Mutating a nanobody against a sensor histidine kinase from Weissella cibaria

Target sequence: MQNLHDSVTQDLIAIKLKLELLDRQFNVPPATQQSIAALLDFTQHSVDKARQQISDMKTDVAKTSYHSVDIISDIVERFVLEYQISINTAIDDVSLSHHLGVNLSSILNELLTNVVRHANSPSAVVLFKRSAYGYDLSVIDFGVGMTVTSPKDGHYGMQGVLDRVKGLNGRITINTDANEGTTVSISLPKGVFE

Starting nanobody, numbered sequentially along the chain: QVQLVESGGGLVQAGGSLRLSCAASGRTSSIKSMGWFRQAQGKEREFVATILLSIGLAYYTNSVKGRFTISRDDATNTVYLQMNSLKPEDTAIYYCAALVGESSVISIYEDDYNYWGQGTQVTVSS

Computed backbone of the complex, before any changes:
């Protein structure tokens, strides 16, 4: 089931890319451009449906353990599909408890949401790497930098991230400059891993 | 090479308000976060609030959330703690702390903070 959904989702993204390339070809007639636009819209709708089906399946299924590669890859693919962002990954694999898997998923979702909401960046990097003290999760964008525009808007997700990091005895680093992008890194100590 | 001076402490009735200030001087460009910690008589020092200076991201301990607000004035290198709805349990010496480094780091752990003020007493009477 999971492999079929991953394959279908990746095929839909590839179809979307091919349609975008056709739309950019020189000499495409106006009637053909309209057909390509309709196909892009239909393909996007199919992508959204596939994402919803995956989300519904994960809500109905409780897992006792997870692997970091699977959790991080699934989330990254969902963001690539939904936001047309290129995300490069480097993920060291480790088995996670259910509790740690839920927390890592929530953290990564919120960090990537901040990238797409704030950065206006066509790409990002997600790193999950072993360190001397445990594992480090890093989310790097190349956008306009993180700014606080409203106390209520920009940082509700960061409060949730900080609360989860505190609960995991972790540390967070945020490096951001205007028009130089943002890096958020979370260091999780060895003790929270099995 | 960073000096921190707290002010604004004092005696206040329960339900009242105080505003603490922490002025930073010296090599202030290296400061990435500033925070407030407090120590009640006979207790260990505990985290209260912190702010990441680069973007204004603030974080609070649960017992003060909604009542305390940390803020900054970039022009004067000053951080404030607005304390509203004060309770007798808030009675403590309040310390300002600065985290310096090459990267913008936010932390709730006192051992991560490099420079400390002398503290200012806040006493909340019932």
């Amino acid at each position: 089931m999971q492999n079929l959904h991953d394959s279908v989702t990746q095929d839909l993204i590839a179809i979307k890319l091919k349609l975008e390339l056709l739309d950019r070809q020189f000499n495409v007639p106006p009637a053909t451009q309209q057909s390509i636009a309709a196909l892009l819209d239909f393909t996007q709708h199919s992508v959204d449906k596939a994402r919803q089906q995956i989300s519904d399946m994960k809500t109905d299924v409780a897992k006792t353990s997870y692997h970091s590669v699977d959790i991080i890859s699934d989330i990254v693919e969902r963001f690539v599909l939904e936001y047309q962002i290129s995300i490069n990954t480097a993920i060291d694999d480790v088995s996670l408890s259910h509790h740690l898997g839920v927390n890592l998923s929530s953290i990564l979702n919120e960090l990537l949401t901040n990238v797409v909401r704030h950065a206006n960046s066509p790409s990002a990097v997600v790193l999950f790497k072993r360190s001397a003290y445990g594992y480090d999760l890093s989310v790097i964008d190349f956008g306009v930098g993180m700014t606080v525009t409203s106390p209520k808007d920009g940082h509700y997700g960061m409060q949730g991230v900080l609360d989860r990091v505190k609960g995991l005895n972790g540390r967070i680093t945020i490096n951001t400059d205007a028009n130089e992008g943002t890096t958020v890194s979370i260091s999780l100590p060895k003790g929270v891993f099995e | 090479q960073v000096q921190l001076v707290e002010s604004g402490g004092g005696l206040v009735q329960a339900g009242g308000s105080l505003r603490l200030s922490c002025a930073a001087s010296g090599r202030t460009s290296s400061i990435k976060s500033m925070g407030w910690f407090r120590q009640a008589q006979g207790k260990e020092r505990e985290f209260v609030a912190t702010i990441l200076l680069s973007i204004g991201l603030a974080y609070y301990t649960n017992s003060v959330k909604g009542r305390f607000t940390i803020s900054r004035d970039d022009a004067t290198n000053t951080v404030y703690l607005q304390m509203n709805s004060l309770k007798p349990e808030d009675t403590a010496i309040y310390y300002c702390a600065a985290l310096v480094g090459e990267s913008s780091v936010i932390s709730i752990y006192e051992d991560d903070y490099n420079y400390w003020g002398q503290g200012t007493q806040v006493t909340v009477s019932s």

All structures and changes in binding described here are computational predictions, and none has been checked by measurement.

The first candidate makes four mutations in the nanobody's CDR3: S to K at position 103, S to D at 104, I to P at 106 and Y to K at 109. It scores far below the starting design and cannot be placed reliably on the target. Originally, the backbones of S104 and I106 hydrogen bond to those of I174 and I172 in a target strand, while Y109 bonds to the backbone of target G170. Proline has no amide hydrogen and may disrupt the strand pairing, though any of the four could contribute. The starting sequence remains the working design.

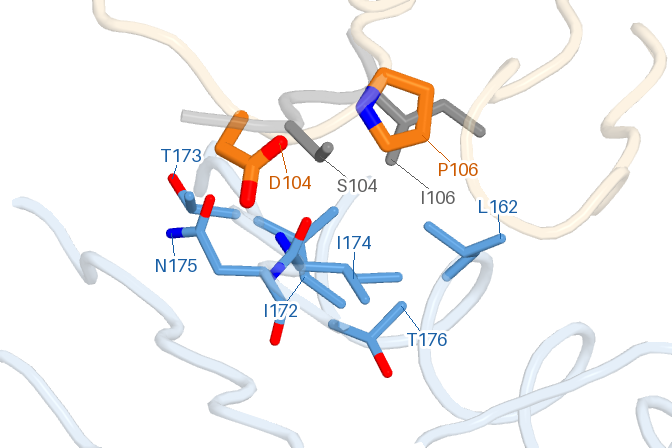
I to P at 106 and S to D at 104, overlaid on the earlier pose near target I172 and I174, with old side chains gray, new ones orange and target residues blue. Dashes in these pictures mark polar contacts in a single prediction; the description keeps to bonds found in a majority of the models.

Taken alone, S to N at position 104 is predicted to bind worse. Asparagine keeps the backbone pairing with target I174 and adds both a hydrogen bond to that residue's backbone and some packing against it. These gains do not explain the decline, and serine stays.

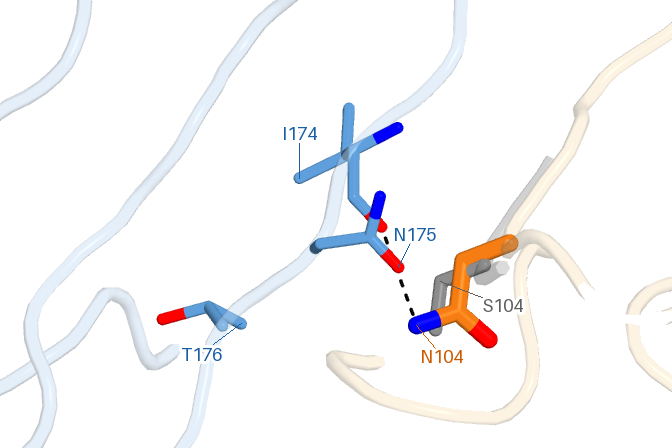
S to N at 104, beside target I174, N175 and T176.

Combining L to F at position 52, in CDR2, with D to L at 112, in CDR3, is computed to be strongly unfavorable. No dependable pose emerges. In the working design, L52 rests against target I174 and D112 forms a salt bridge with target R171. Leucine cannot pair with that charge, and the aromatic ring may be too bulky, but the two effects cannot be separated.

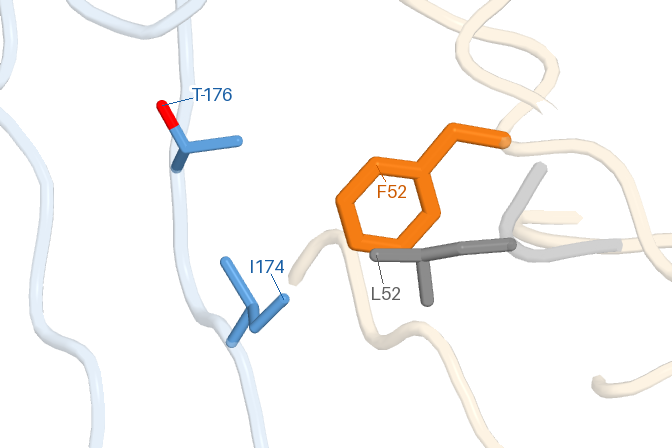
L to F at 52, with target I174 and T176.

The next candidate carries G to S at position 56, in CDR2, and I to L at 106. It is predicted to bind better and becomes the working design. Residue 56 only grazes the target, at V148 before and at P151 as well afterward. L106 retains the backbone bond to target I172 but gives up isoleucine's packing there. The contacts offer no clear reason for the gain, and neither mutation can claim it alone.

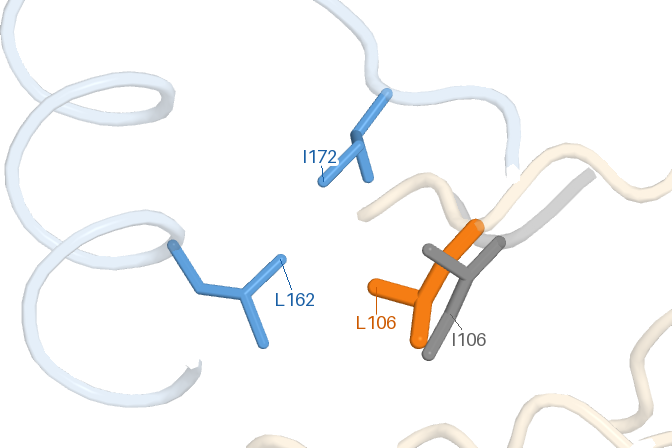
I to L at 106, near target L162 and I172.

I to V at position 108, in CDR3, is predicted to stabilize the complex and is carried forward. Isoleucine lay against K166 on a target helix, which the shorter valine only brushes. Elsewhere, the backbone of nanobody I55 gains a hydrogen bond to target H155. Removing one methyl group may let the nanobody settle slightly differently, to the benefit of another loop.

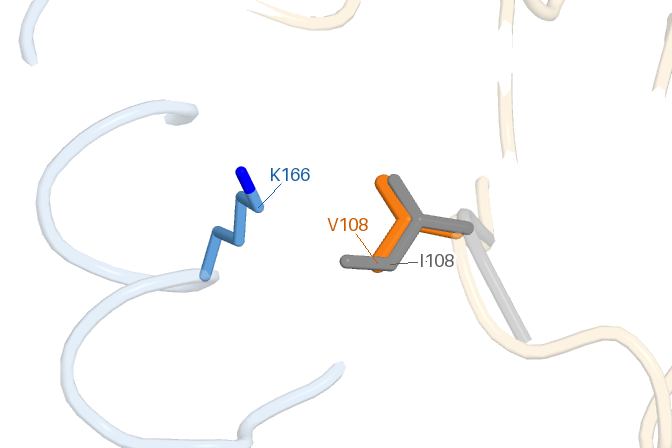
I to V at 108, next to target K166.

With L to I at position 106 and Y to F at 109, the candidate is far inferior by the score and is set aside. I106 recovers its packing with target I172, and nanobody V108 now leans on target K166. F109 still lies against target N169 and R171, but without a hydroxyl it loses tyrosine's hydrogen bonds to the backbone of N169 and G170. That loss is a plausible cause, although the mutation at 106 may share responsibility.

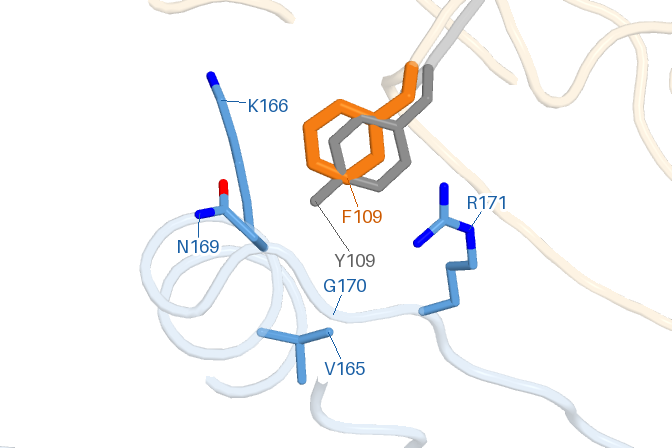
Y to F at 109, among target K166, N169, G170 and R171.

I to T at position 55, in CDR2, together with L to M at 106, is predicted to destabilize the complex severely, leaving the binding mode uncertain. I55 had nestled among target M146, H155 and I174, and L106 had paired with the backbone of target I172. The smaller, more polar threonine probably suits this largely nonpolar patch poorly, though methionine may also matter. Both are discarded.

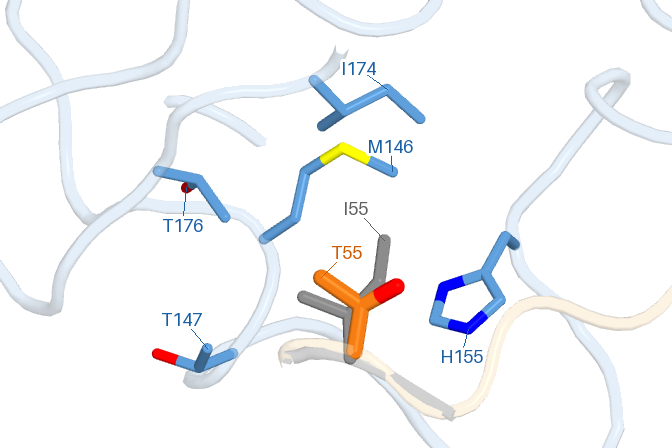
I to T at 55, overlaid on the earlier pose near target M146, H155 and I174.

Another candidate combines S to T at position 33, A to P at 58, S to N at 104 and V to T at 105. It scores above the working design and replaces it. Residue 33, in CDR1, makes no lasting target contact in either form, and P58, in CDR2, preserves alanine's backbone bond to target Q159. N104 keeps its pairing with target I174 and bonds to target N175, while T105 turns valine's glancing contacts into a hydrogen bond with target T173.

Small polar side chains seem well matched to these polar strand residues. Yet N104 was unfavorable alone, so either its value depends on its neighbors or the other mutations outweigh it. The credit belongs to the set.

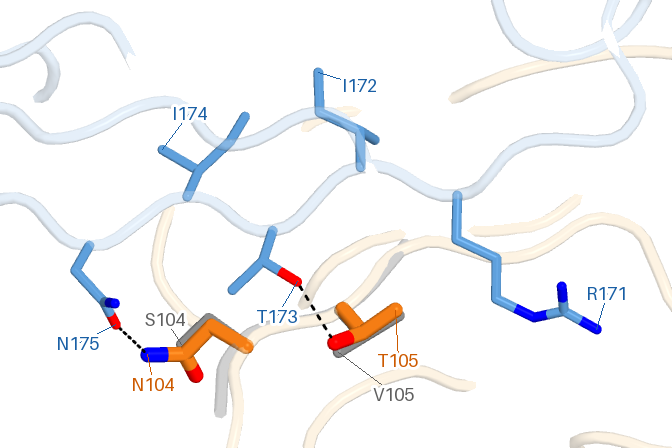
S to N at 104 and V to T at 105, along target T173, I174 and N175.

N to D at position 104 with L to I at 106 is computed to be unfavorable and is not kept. Both backbone pairings survive, and I106 adds packing with target L162 and I172, but D104 loses the hydrogen bond to target N175. Aspartate lacks asparagine's side-chain hydrogen donor, which may account for this. Isoleucine at 106 has now added packing in two candidates without rescuing either.

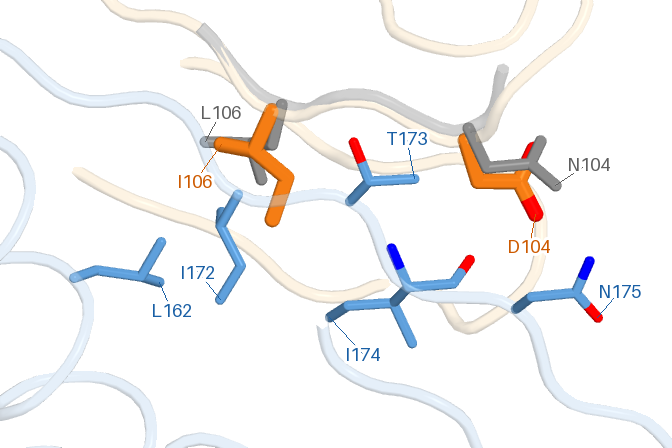
N to D at 104 and L to I at 106, with target L162, I172, I174 and N175.

A candidate with L to H at position 52, Y to A at 59, S to T at 103 and Y to F at 109 is predicted to bind much worse. Its position on the target is unresolved. S103 had been peripheral, but Y59, in CDR2, had covered target L162, D163 and K166 and bonded to D163. Removing that ring, deleting the hydroxyl at 109 and putting a polar group beside target I174 could each be costly.

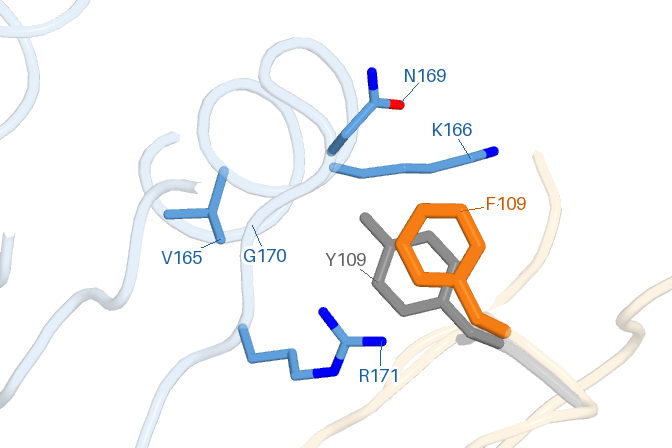
Y to F at 109, overlaid on the earlier pose near target N169, G170 and R171.

S to V at position 56 scores about level with the working design. Either side chain makes only faint contact with target H155, suggesting that this position lies at the margin of the interface. Serine is retained.

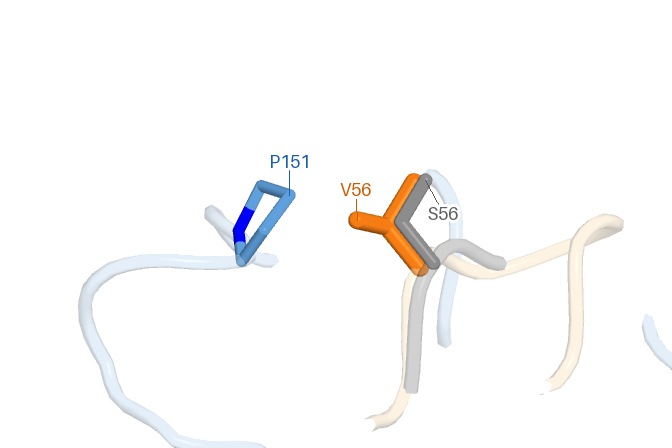
S to V at 56, near target P151.

Four CDR3 mutations, S to W at position 103, T to I at 105, S to T at 107 and Y to D at 109, are together computed to be highly unfavorable. The model finds no convincing arrangement. The two serines had only skimmed target T173 and R171. Isoleucine cannot make the side-chain bond from T105 to target T173, and aspartate lacks the ring that Y109 laid against target N169 and R171, but individual costs are unknown.

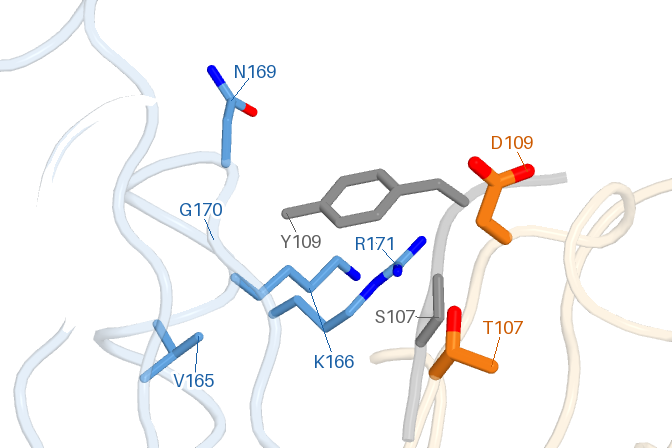
Y to D at 109 and S to T at 107, near target N169, G170 and R171.

By itself, Y to G at position 59 is inferior by the score. Tyrosine's packing across target L162, D163 and K166 and its bond to D163 give way to slight contact with Q159 and L162. The neighbors also rearrange: nanobody I55 trades target I174 for T176, L57 loses target L162, and P58 loses its bond to target Q159, which nanobody Y60 and K65 now contact. The tyrosine appears both to cover the helix and to hold CDR2 in place, and it stays.

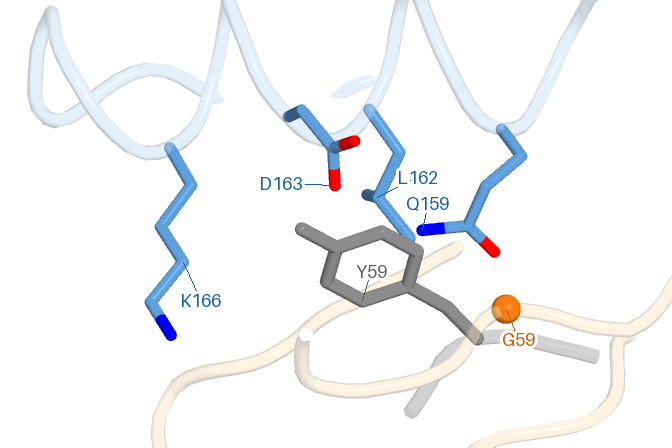
Y to G at 59, facing target Q159, L162, D163 and K166.

The combination of L to P at position 52, P to I at 58, N to Q at 104 and Y to F at 109 scores far below the working design and yields no trustworthy pose. The original residues engaged target I174, Q159, N175 and G170, respectively. Moving a proline may reshape CDR2, and the hydroxyl at 109 is again missing, but no single cause can be identified.

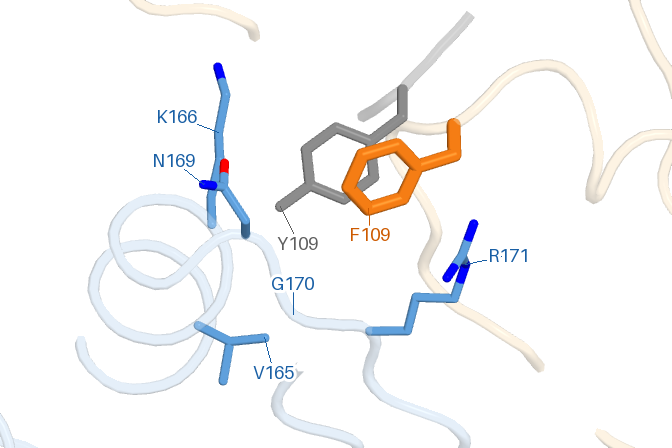
Y to F at 109, with target N169, G170 and R171.

L to W at position 52, I to T at 55, L to R at 57 and L to A at 106 are jointly predicted to destabilize the complex greatly. Here too the docking is indeterminate. Nanobody L52, I55 and L57 had together covered target M146, H155, L162 and I174, while L106 paired with target I172. Adding bulk, polarity and charge at once probably spoils the nonpolar CDR2 cluster.

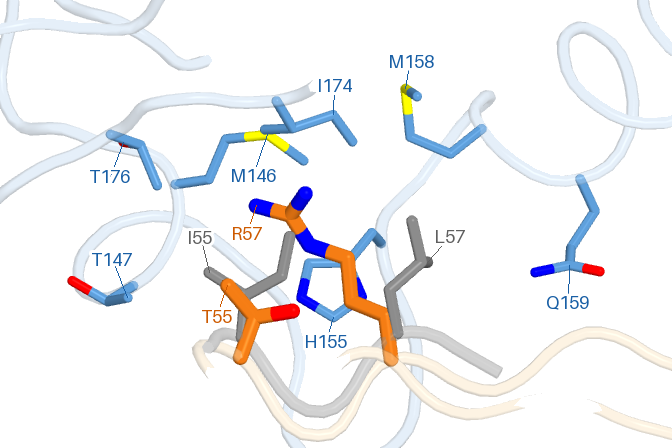
L to R at 57 and I to T at 55, overlaid on the earlier pose near target M146, H155, M158 and I174.

The single mutation L to N at position 57 is predicted to bind far worse, with no well-defined complex. Leucine had fitted against target H155 and L162. Asparagine is similar in size but polar, so the result suggests that this site needs hydrophobic character. Arginine's presence in the preceding candidate is consistent with that reading.

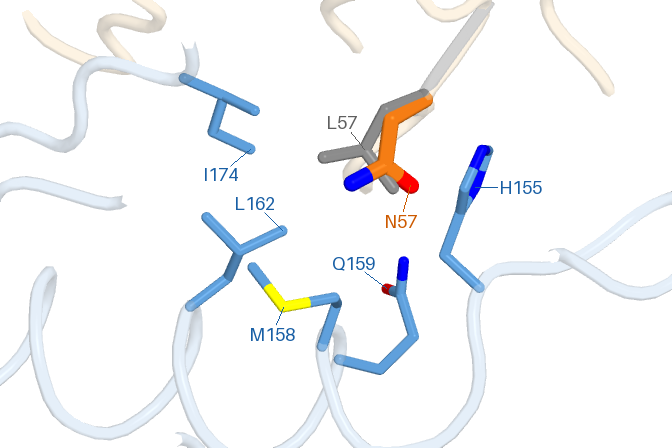
L to N at 57, overlaid on the earlier pose near target H155, M158 and L162.

The best design is therefore the working design with T33, S56, P58, N104, T105, L106 and V108. It scores far above the start, and its interface is modelled with confidence.

Final sequence: QVQLVESGGGLVQAGGSLRLSCAASGRTSSIKTMGWFRQAQGKEREFVATILLSISLPYYTNSVKGRFTISRDDATNTVYLQMNSLKPEDTAIYYCAALVGESNTLSVYEDDYNYWGQGTQVTVSS

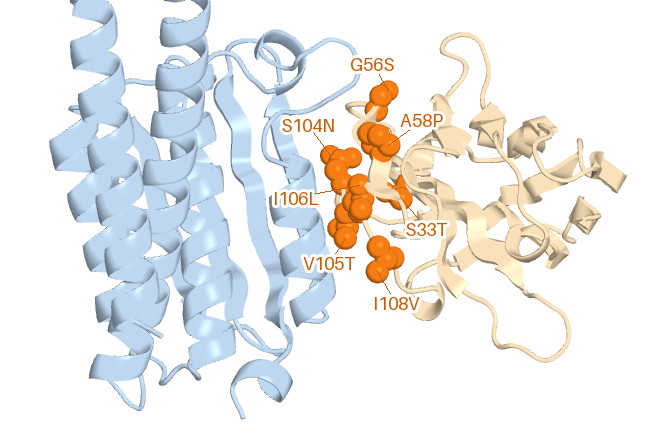
The final complex, with the target pale blue, the nanobody pale orange and side chains that differ from the start as orange spheres.

The predictions favor a binder that pairs CDR3 with the target strand and lays CDR2 across the adjacent helical and nonpolar surface. Along the strand, nanobody positions 104 and 106 supply backbone bonds to target I174 and I172. The best combination has N104 and T105 bonding to target N175 and T173, with leucine at 106 and the compact valine at 108. Nanobody Y109 offers a ring to target N169 and R171 and a hydroxyl to G170, while D112 pairs with the charge of R171.

In CDR2, the predictions favor aliphatic side chains at 52, 55 and 57 against target I174, M146, H155 and L162. Tyrosine at 59 spans the target helix and bonds to D163, which also forms a salt bridge with framework K65. Position 56 accepts serine or valine. The clearest things to avoid are a polar residue at 57 and loss of the ring at 59. Replacing L52, I55, Y109 or D112, or placing proline at 106, also looks risky, though these were tested only alongside other mutations.